# Shaping a minibinder for a DUF1080 protein

An aspartate in a target loop holds out its negative charge amid the helices of the starting binder. That target is a DUF1080 domain-containing protein from Spirosomataceae, possibly a single domain of it, and the binder is a 77-residue minibinder. Nothing here is measured: both structures and binding outcomes are computed predictions.

Target sequence: MHGLLILGLFARFFFGFSNDPHPAQSDWIWLFDGTNTSQWISAKSTDFPKEGWSIENKTLVANKGGDKSKRGGDLVSRQKFRNFDLRFEFKLTPGANSGLKYFVKKYPDGAWLGCEYQIIDDQGNKDIAGDKDDKRRTAGLYELFAPSARKLKPIGQWNEGRIVVNGKHVEHWLNGVKVVEYERGDERFNAAKAQSKFKSVEDFGVMDEGFLLLQDHGDESAFRQIRIRELPPTP

Starting binder: MSRESRELDERIEDLLAQLRRAVEAGDEEGIERIIARFNALFDEREDNDDSDEAEEFIDGIREEIRVELNEFRRRQR

The predicted pose of the binder on its target:
Amino acid sequence: MHGLLILGLFARFFFGFSNDPHPAQSDWIWLFDGTNTSQWISAKSTDFPKEGWSIENKTLVANKGGDKSKRGGDLVSRQKFRNFDLRFEFKLTPGANSGLKYFVKKYPDGAWLGCEYQIIDDQGNKDIAGDKDDKRRTAGLYELFAPSARKLKPIGQWNEGRIVVNGKHVEHWLNGVKVVEYERGDERFNAAKAQSKFKSVEDFGVMDEGFLLLQDHGDESAFRQIRIRELPPTP
Amino acid sequence: MSRESRELDERIEDLLAQLRRAVEAGDEEGIERIIARFNALFDEREDNDDSDEAEEFIDGIREEIRVELNEFRRRQR
């Protein structure tokens, strides 16, 4: 009996944790893998919405056909995240507006607010008309920082989005290109916030952890392959 | 401005006045009840009008609420 237990422990040390070639794959949390919505609840309730969001061909679809009469509301993650590598794919219909928010919480005024990876039809949505400094463009930090040079796919095609958070350091990626980089709570961030619609949100974007949110703006949009890897604390 | 719009504006101003008084009194439970009433009005407005203009109006009122709540938090310190 003792020999078998010792042998089992010894075998684990031989193949174990010091050089496992798969920790990145085993470390991923699938927030949407094509069927499982268990991480997502409606911002309006405590469950995944019964209307407004659907699953089609392993794709999570908001407002299919553009029908705004049955909106399910924003989707909010059940757990909070701190340091992470978040990867997702998104597709828009003409004129559509959506977004993926992070460091989200529900504020006492009832709003769900956080930093936003903007997802919008840059050419067809009305919100672009007043966007003189490009702070409302896809993959930008909504209201704060315009994205740099982008390889945006045509409407109706899939884009690959990525958000990396290492402590205060944040990056937005679009189709393999880093398009936003910022430090949460530094002078540049605080100046941009002060000039934004978030000026009165005192802890905006500077909390240690927060929820994720998929925005329902009433337009048809689609998400797939949503996965997150928690990162170790950075010195 | 329509009759419904004027009536909504008057209800909103009354709730904001109630909120300011609750903040001055340090009445946290009263604040929570008043916020719940605001959100009920916002839901009613969204059910009747989902335009961008209605959304901006609600966002503006939420900003005013947030300013009052920031004042409450400052007084608790």
């Amino acid at each position: 009996m003792h020999g078998l237990l010792i042998l089992g422990l010894f075998a684990r040390f031989f193949f174990g944790f010091s050089n496992d070639p798969h920790p990145a794959q085993s470390d991923w949390i699938w927030l949407f893998d094509g069927t499982n919505t268990s991480q997502w609840i409606s911002a309006k309730s405590t469950d995944f919405p019964k209307e407004g969001w659907s699953i089609e061909n392993k794709t999570l679809v908001a407002n299919k056909g553009g029908d705004k009469s049955k909106r399910g509301g924003d989707l909010v993650s059940r757990q909070k995240f701190r340091n992470f590598d978040l990867r997702f794919e998104f597709k828009l219909t003409p004129g559509a507006n959506s977004g993926l928010k992070y460091f989200v919480k529900k504020y006492p005024d009832g709003a769900w607010l956080g930093c936003e990876y903007q997802i919008i039809d840059d050419q067809g949505n009305k919100d672009i008309a007043g966007d003189k400094d490009d702070k409302r463009r896809t993959a930008g930090l909504y209201e704060l920082f315009a994205p740099s040079a982008r390889k945006l796919k045509p409407i109706g095609q899939w884009n690959e989005g990525r958000i990396v958070v290492n402590g205060k350091h944040v990056e937005h990626w679009l189709n393999g290109v880093k398009v936003v980089e910022y430090e949460r709570g530094d002078e540049r961030f605080n100046a941009a916030k002060a000039q934004s619609k978030f000026k009165s949100v005192e802890d905006f974007g500077v909390m240690d952890e927060g929820f994720l949110l998929l925005q329902d703006h009433g337009d048809e949009s689609a998400f797939r392959q949503i996965r997150i890897r928690e990162l170790p604390p950075t010195p | 401005m329509s009759r419904e719009s004027r009536e909504l504006d008057e209800r909103i101003e009354d709730l904001l006045a109630q909120l300011r008084r609750a903040v001055e009194a340090g009445d946290e439970e009263g604040i929570e009840r008043i916020i719940a009433r605001f959100n009920a009005l916002f839901d009613e407005r969204e059910d009747n009008d989902d335009s961008d203009e209605a959304e901006e109006f609600i966002d503006g009122i939420r900003e005013e609420i947030r300013v009052e709540l920031n004042e409450f938090r400052r007084r608790q310190r």

The aspartate is target D109. Each mutant is built on and compared with the template, the best design so far. Changes are always in the binder, and target residues are marked as such.

## 1. E55L and R66N

Problem: Is predicted binding worse or better with E55L and R66N?

Solution: Far worse, and the model cannot place the mutant reliably. Both positions are in helix 3. E55 only grazes target H217, whereas R66 forms a salt bridge with target D109, hydrogen-bonds to target S200 and lies against target S200 and V201. Losing that network is the likelier cause, though this pair cannot prove it.

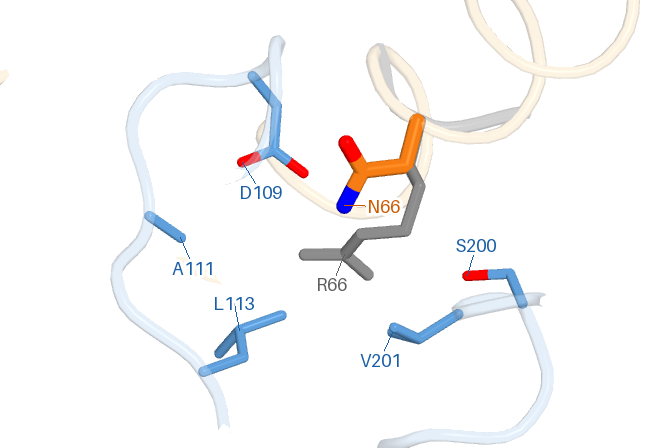
R66N overlaid on the template's pose near target D109, S200 and V201, with the old side chain gray, the new one orange and target residues blue. The close-ups each come from a single predicted structure, whose polar contacts are dashed; the discussion ignores those that don't recur across predictions.

## 2. F42L

Problem: Is the F42L mutant predicted to bind better, worse or the same as the template?

Solution: Better. F42 in helix 2 has no steady target contact, and leucine just brushes target D109. Binder R62 also gains packing against that aspartate, so the smaller side chain may let the helices settle closer to the loop. F42L joins the template.

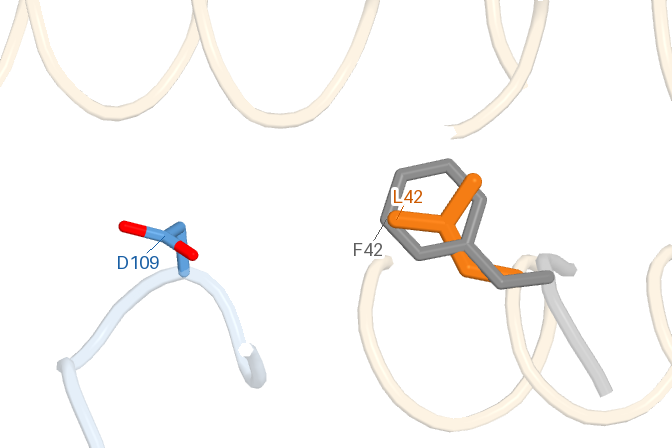
F42L beside target D109.

## 3. R62L

Problem: What does R62L do to the computed strength of the complex?

Solution: It weakens it greatly, leaving no trustworthy binding mode. R62 in helix 3 rests on target D109 and hydrogen-bonds to its backbone. Leucine's side chain is shorter, uncharged and unable to donate that bond, which probably explains the loss.

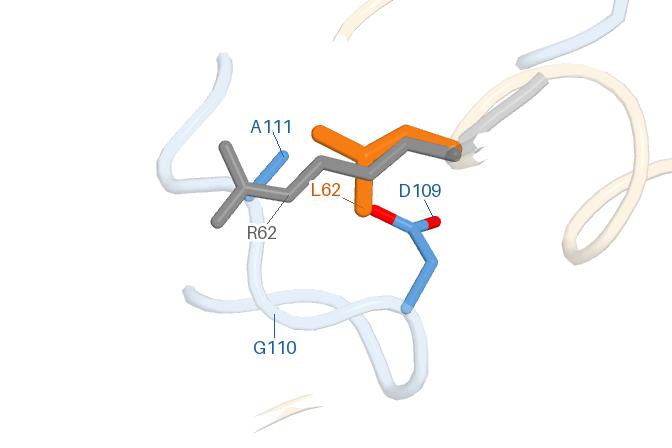
R62L overlaid on the template's pose near target D109, G110 and A111.

## 4. R66N

Problem: Does R66N alone disrupt the predicted association with the target?

Solution: Yes, severely, and the binder's placement becomes uncertain. Asparagine can hydrogen-bond, but it seems to lack the reach and charge to link target D109 with S200 and V201. This change is therefore enough to account for mutant 1, while the effect of E55L stays unknown.

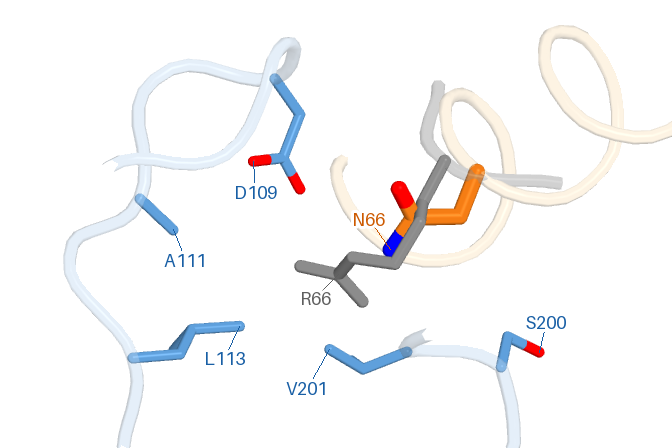
R66N with target D109, S200 and V201.

## 5. D50W and E63D

Problem: Do D50W and E63D make the binder less effective in the model?

Solution: No, more effective. Loop residue D50 barely reaches target K68 and R71, whereas tryptophan packs against target R71. A broad aromatic ring suits arginine's flat, charged end. In helix 3, D63 keeps the hydrogen bond that E63 makes to target S200. The new packing is a plausible cause, but neither change is tested alone. Both are kept.

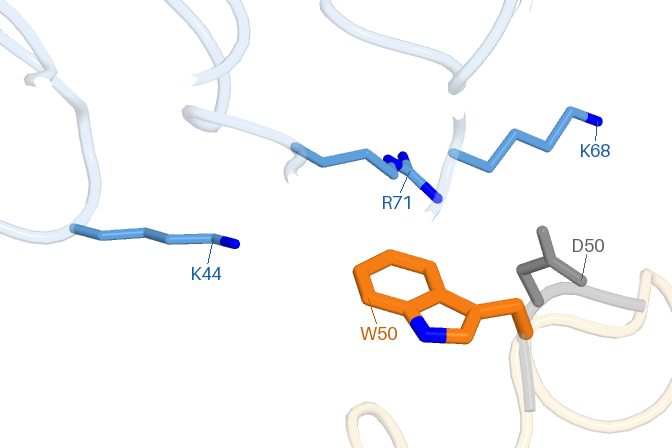
D50W with target K44, K68 and R71.

## 6. I65M and R66K

Problem: Would I65M and R66K alter predicted binding relative to the template?

Solution: Yes, it is far weaker, with no dependable pose. I65 in helix 3 leans on target D109, the salt-bridge partner of binder R66. Lysine retains the charge but lacks arginine's forked hydrogen-bonding tip, so charge alone may be insufficient. The more flexible methionine could also contribute.

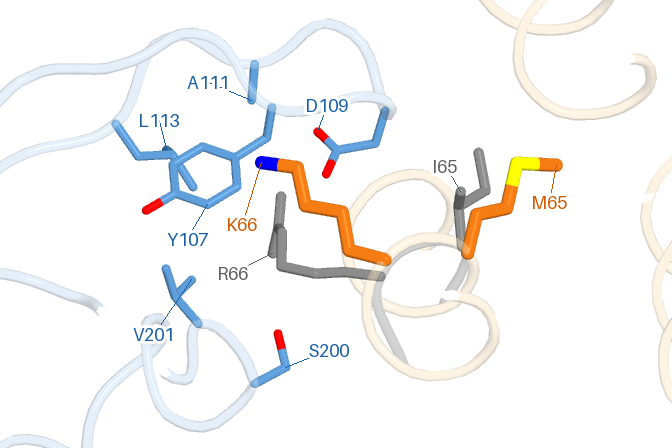
I65M and R66K overlaid on the template's pose near target Y107, D109, S200 and V201.

## 7. G30A and F38M

Problem: Is modelled binding worse or better with G30A and F38M?

Solution: Better. Neither helix 2 position steadily touches the target before or after, so contacts do not explain the gain. Alanine favors helices more than glycine does, and methionine may adjust internal packing, but these are guesses. Both changes enter the template.

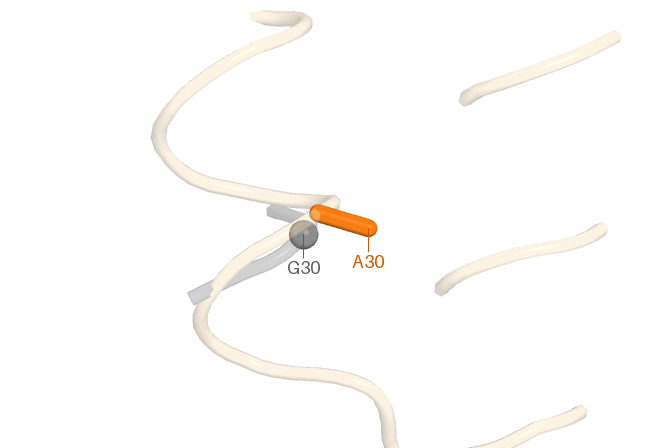
G30A, with no target residue close enough to draw.

## 8. N48E and E68A

Problem: Is the mutant with N48E and E68A expected to bind better, worse or the same?

Solution: About the same. Position 48 in helix 2 gains a negative charge and position 68 in helix 3 loses one, but neither holds a target contact in either form. The template stands.

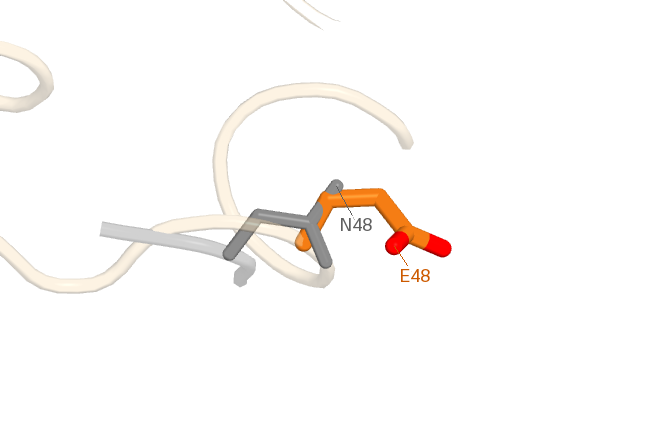
N48E, with no target residue in range.

## 9. N70L

Problem: What does N70L do to the predicted strength of the complex?

Solution: It weakens it. N70 in helix 3 hydrogen-bonds to the backbone of target S200 and lies against target E202. Leucine packs against both but gives up the bond, apparently a poor exchange on this polar loop. Binder R73 gains a salt bridge to target E202, which does not make up the difference.

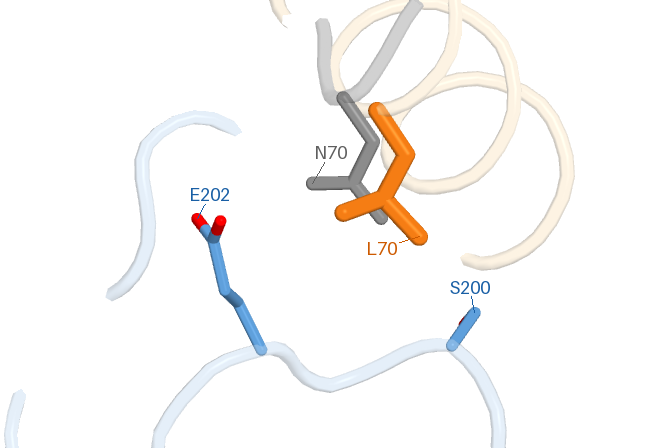
N70L with target S200 and E202.

## 10. E55D and R66Y

Problem: Do E55D and R66Y disrupt association in the model?

Solution: Yes, drastically, and no convincing complex emerges. E55 now hydrogen-bonds to target H217, which a shorter aspartate might not reach. Tyrosine is bulky and neutral and cannot replace R66's salt bridge to target D109. That fits the other losses at 66, though the two effects are not separated.

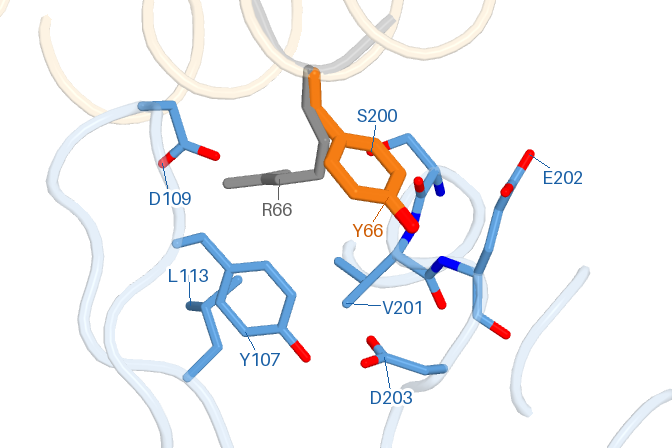
R66Y overlaid on the template's pose near target D109, S200, V201 and E202.

## 11. R21A

Problem: Does R21A make the binder less effective in the prediction?

Solution: No, about equally effective. Neither arginine nor alanine at this helix 1 position engages the target, so this arginine appears dispensable. The template keeps R21.

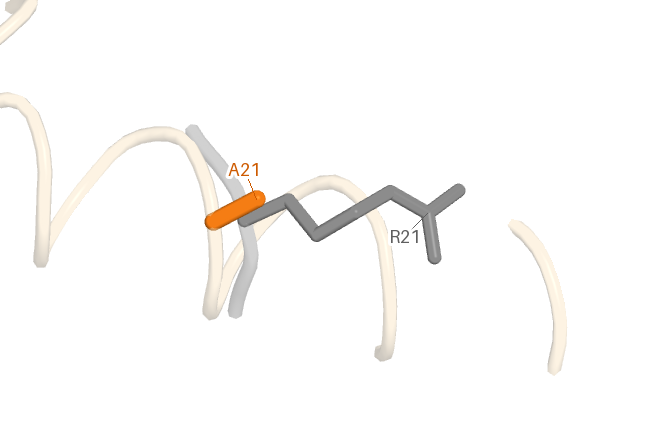
R21A, with no target residue near enough to show.

## 12. E10R and D47E

Problem: Would E10R and D47E leave predicted binding any different?

Solution: Essentially no. Position 10 in helix 1 has no steady target contact with either charge. D47 in helix 2 forms a salt bridge with target K44 that the longer glutamate loses, suggesting that this bridge contributes little. Neither change is kept.

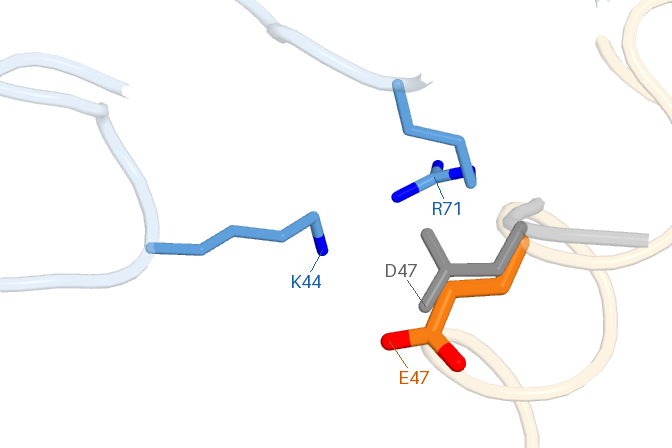
D47E with target K44 and R71.

## 13. E44A and F57Y

Problem: Is computed binding worse or better with E44A and F57Y?

Solution: Neither; it is about unchanged. The mutant removes a charge from helix 2 and adds a hydroxyl to helix 3, both at positions without lasting target contacts before or after. The template stays.

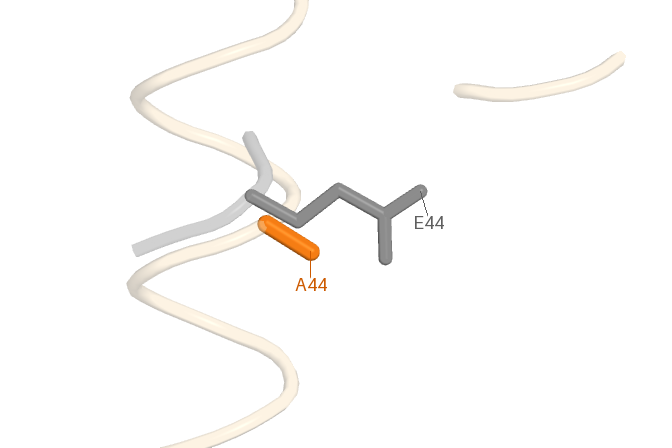
E44A, with no target residue close enough to draw.

## 14. D47E and R77Q

Problem: Is the mutant with D47E and R77Q predicted to be better, worse or the same?

Solution: Much the same. The bridge to target K44 disappears again, and position 77 at the binder's tail has no steady target contact either way. Two mutants now suggest that the bridge is optional. The template is retained.

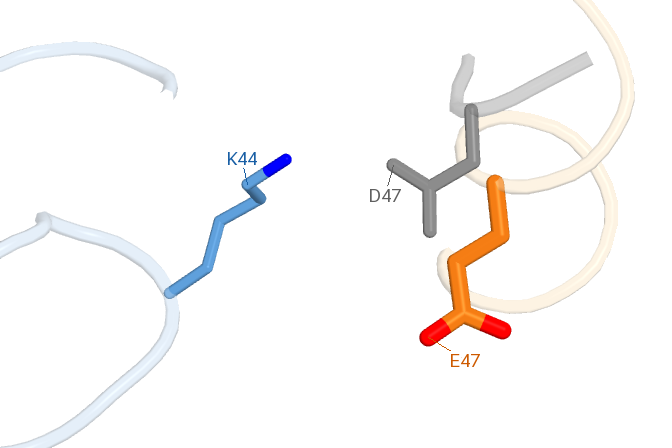
D47E with target K44.

## 15. R62N and R66E

Problem: What do R62N and R66E do to the modelled strength of the complex?

Solution: They weaken it greatly, and the model finds no reliable fit. R62 now lies along target D109, G110 and A111 while bonding to the D109 backbone, a span asparagine is probably too short to cover. Glutamate at 66 would face target D109 with a like charge. Either change could suffice.

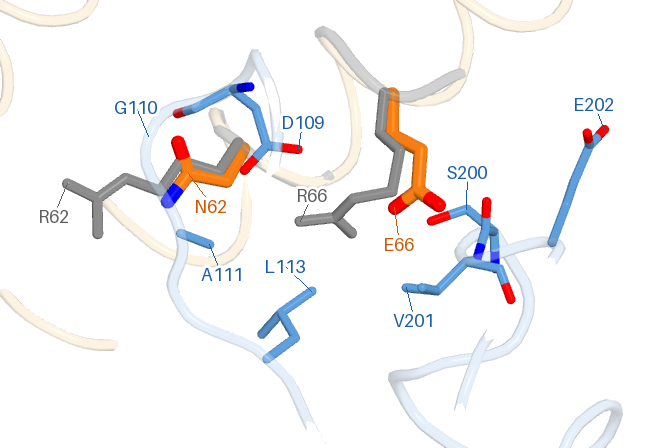
R62N and R66E overlaid on the template's pose near target D109, G110, A111 and S200.

## What this target wants

The best design is mutant 7, carrying G30A, F38M, F42L, D50W and E63D. It is predicted to bind far better than the starting binder, with a confidently modelled interface.

Final binder: MSRESRELDERIEDLLAQLRRAVEAGDEEAIERIIARMNALLDEREDNDWSDEAEEFIDGIRDEIRVELNEFRRRQR

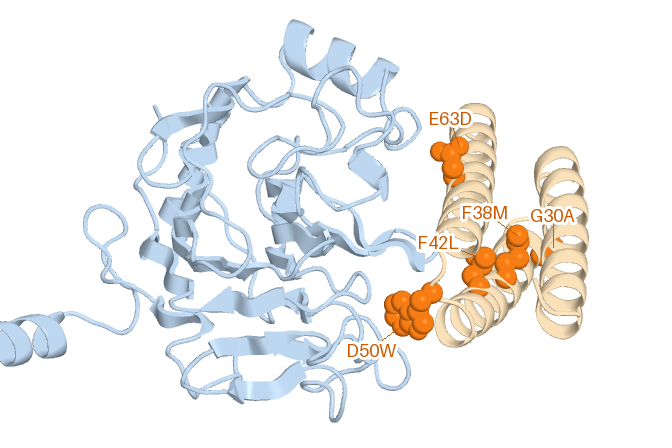
The final complex, with the target pale blue, the binder pale orange and side chains that differ from the start as orange spheres.

The predictions favor two arginines on helix 3: R62 along target D109 to A111, and R66 linking target D109 to S200 and V201. Target S200 also takes hydrogen bonds from binder D63 and N70, and position 70 fares better with an amide than with leucine. Hydrophobic I65 and L69 cover target D109 and P108 respectively, though neither is tested alone.

Around this center, the predictions favor leucine over phenylalanine at 42, tryptophan at 50 against target R71 (tested only with D63), and the A30 and M38 pair. Binder N39 bonds to the backbone of target P108, D52 pairs with target K126, and E55 bonds to target H217, but their individual value is unknown. The bridge from binder D47 to target K44 appears expendable.

Above all, avoid replacing R62 or R66: every mutant that does so loses its predicted fit, even the one that keeps a positive charge with lysine.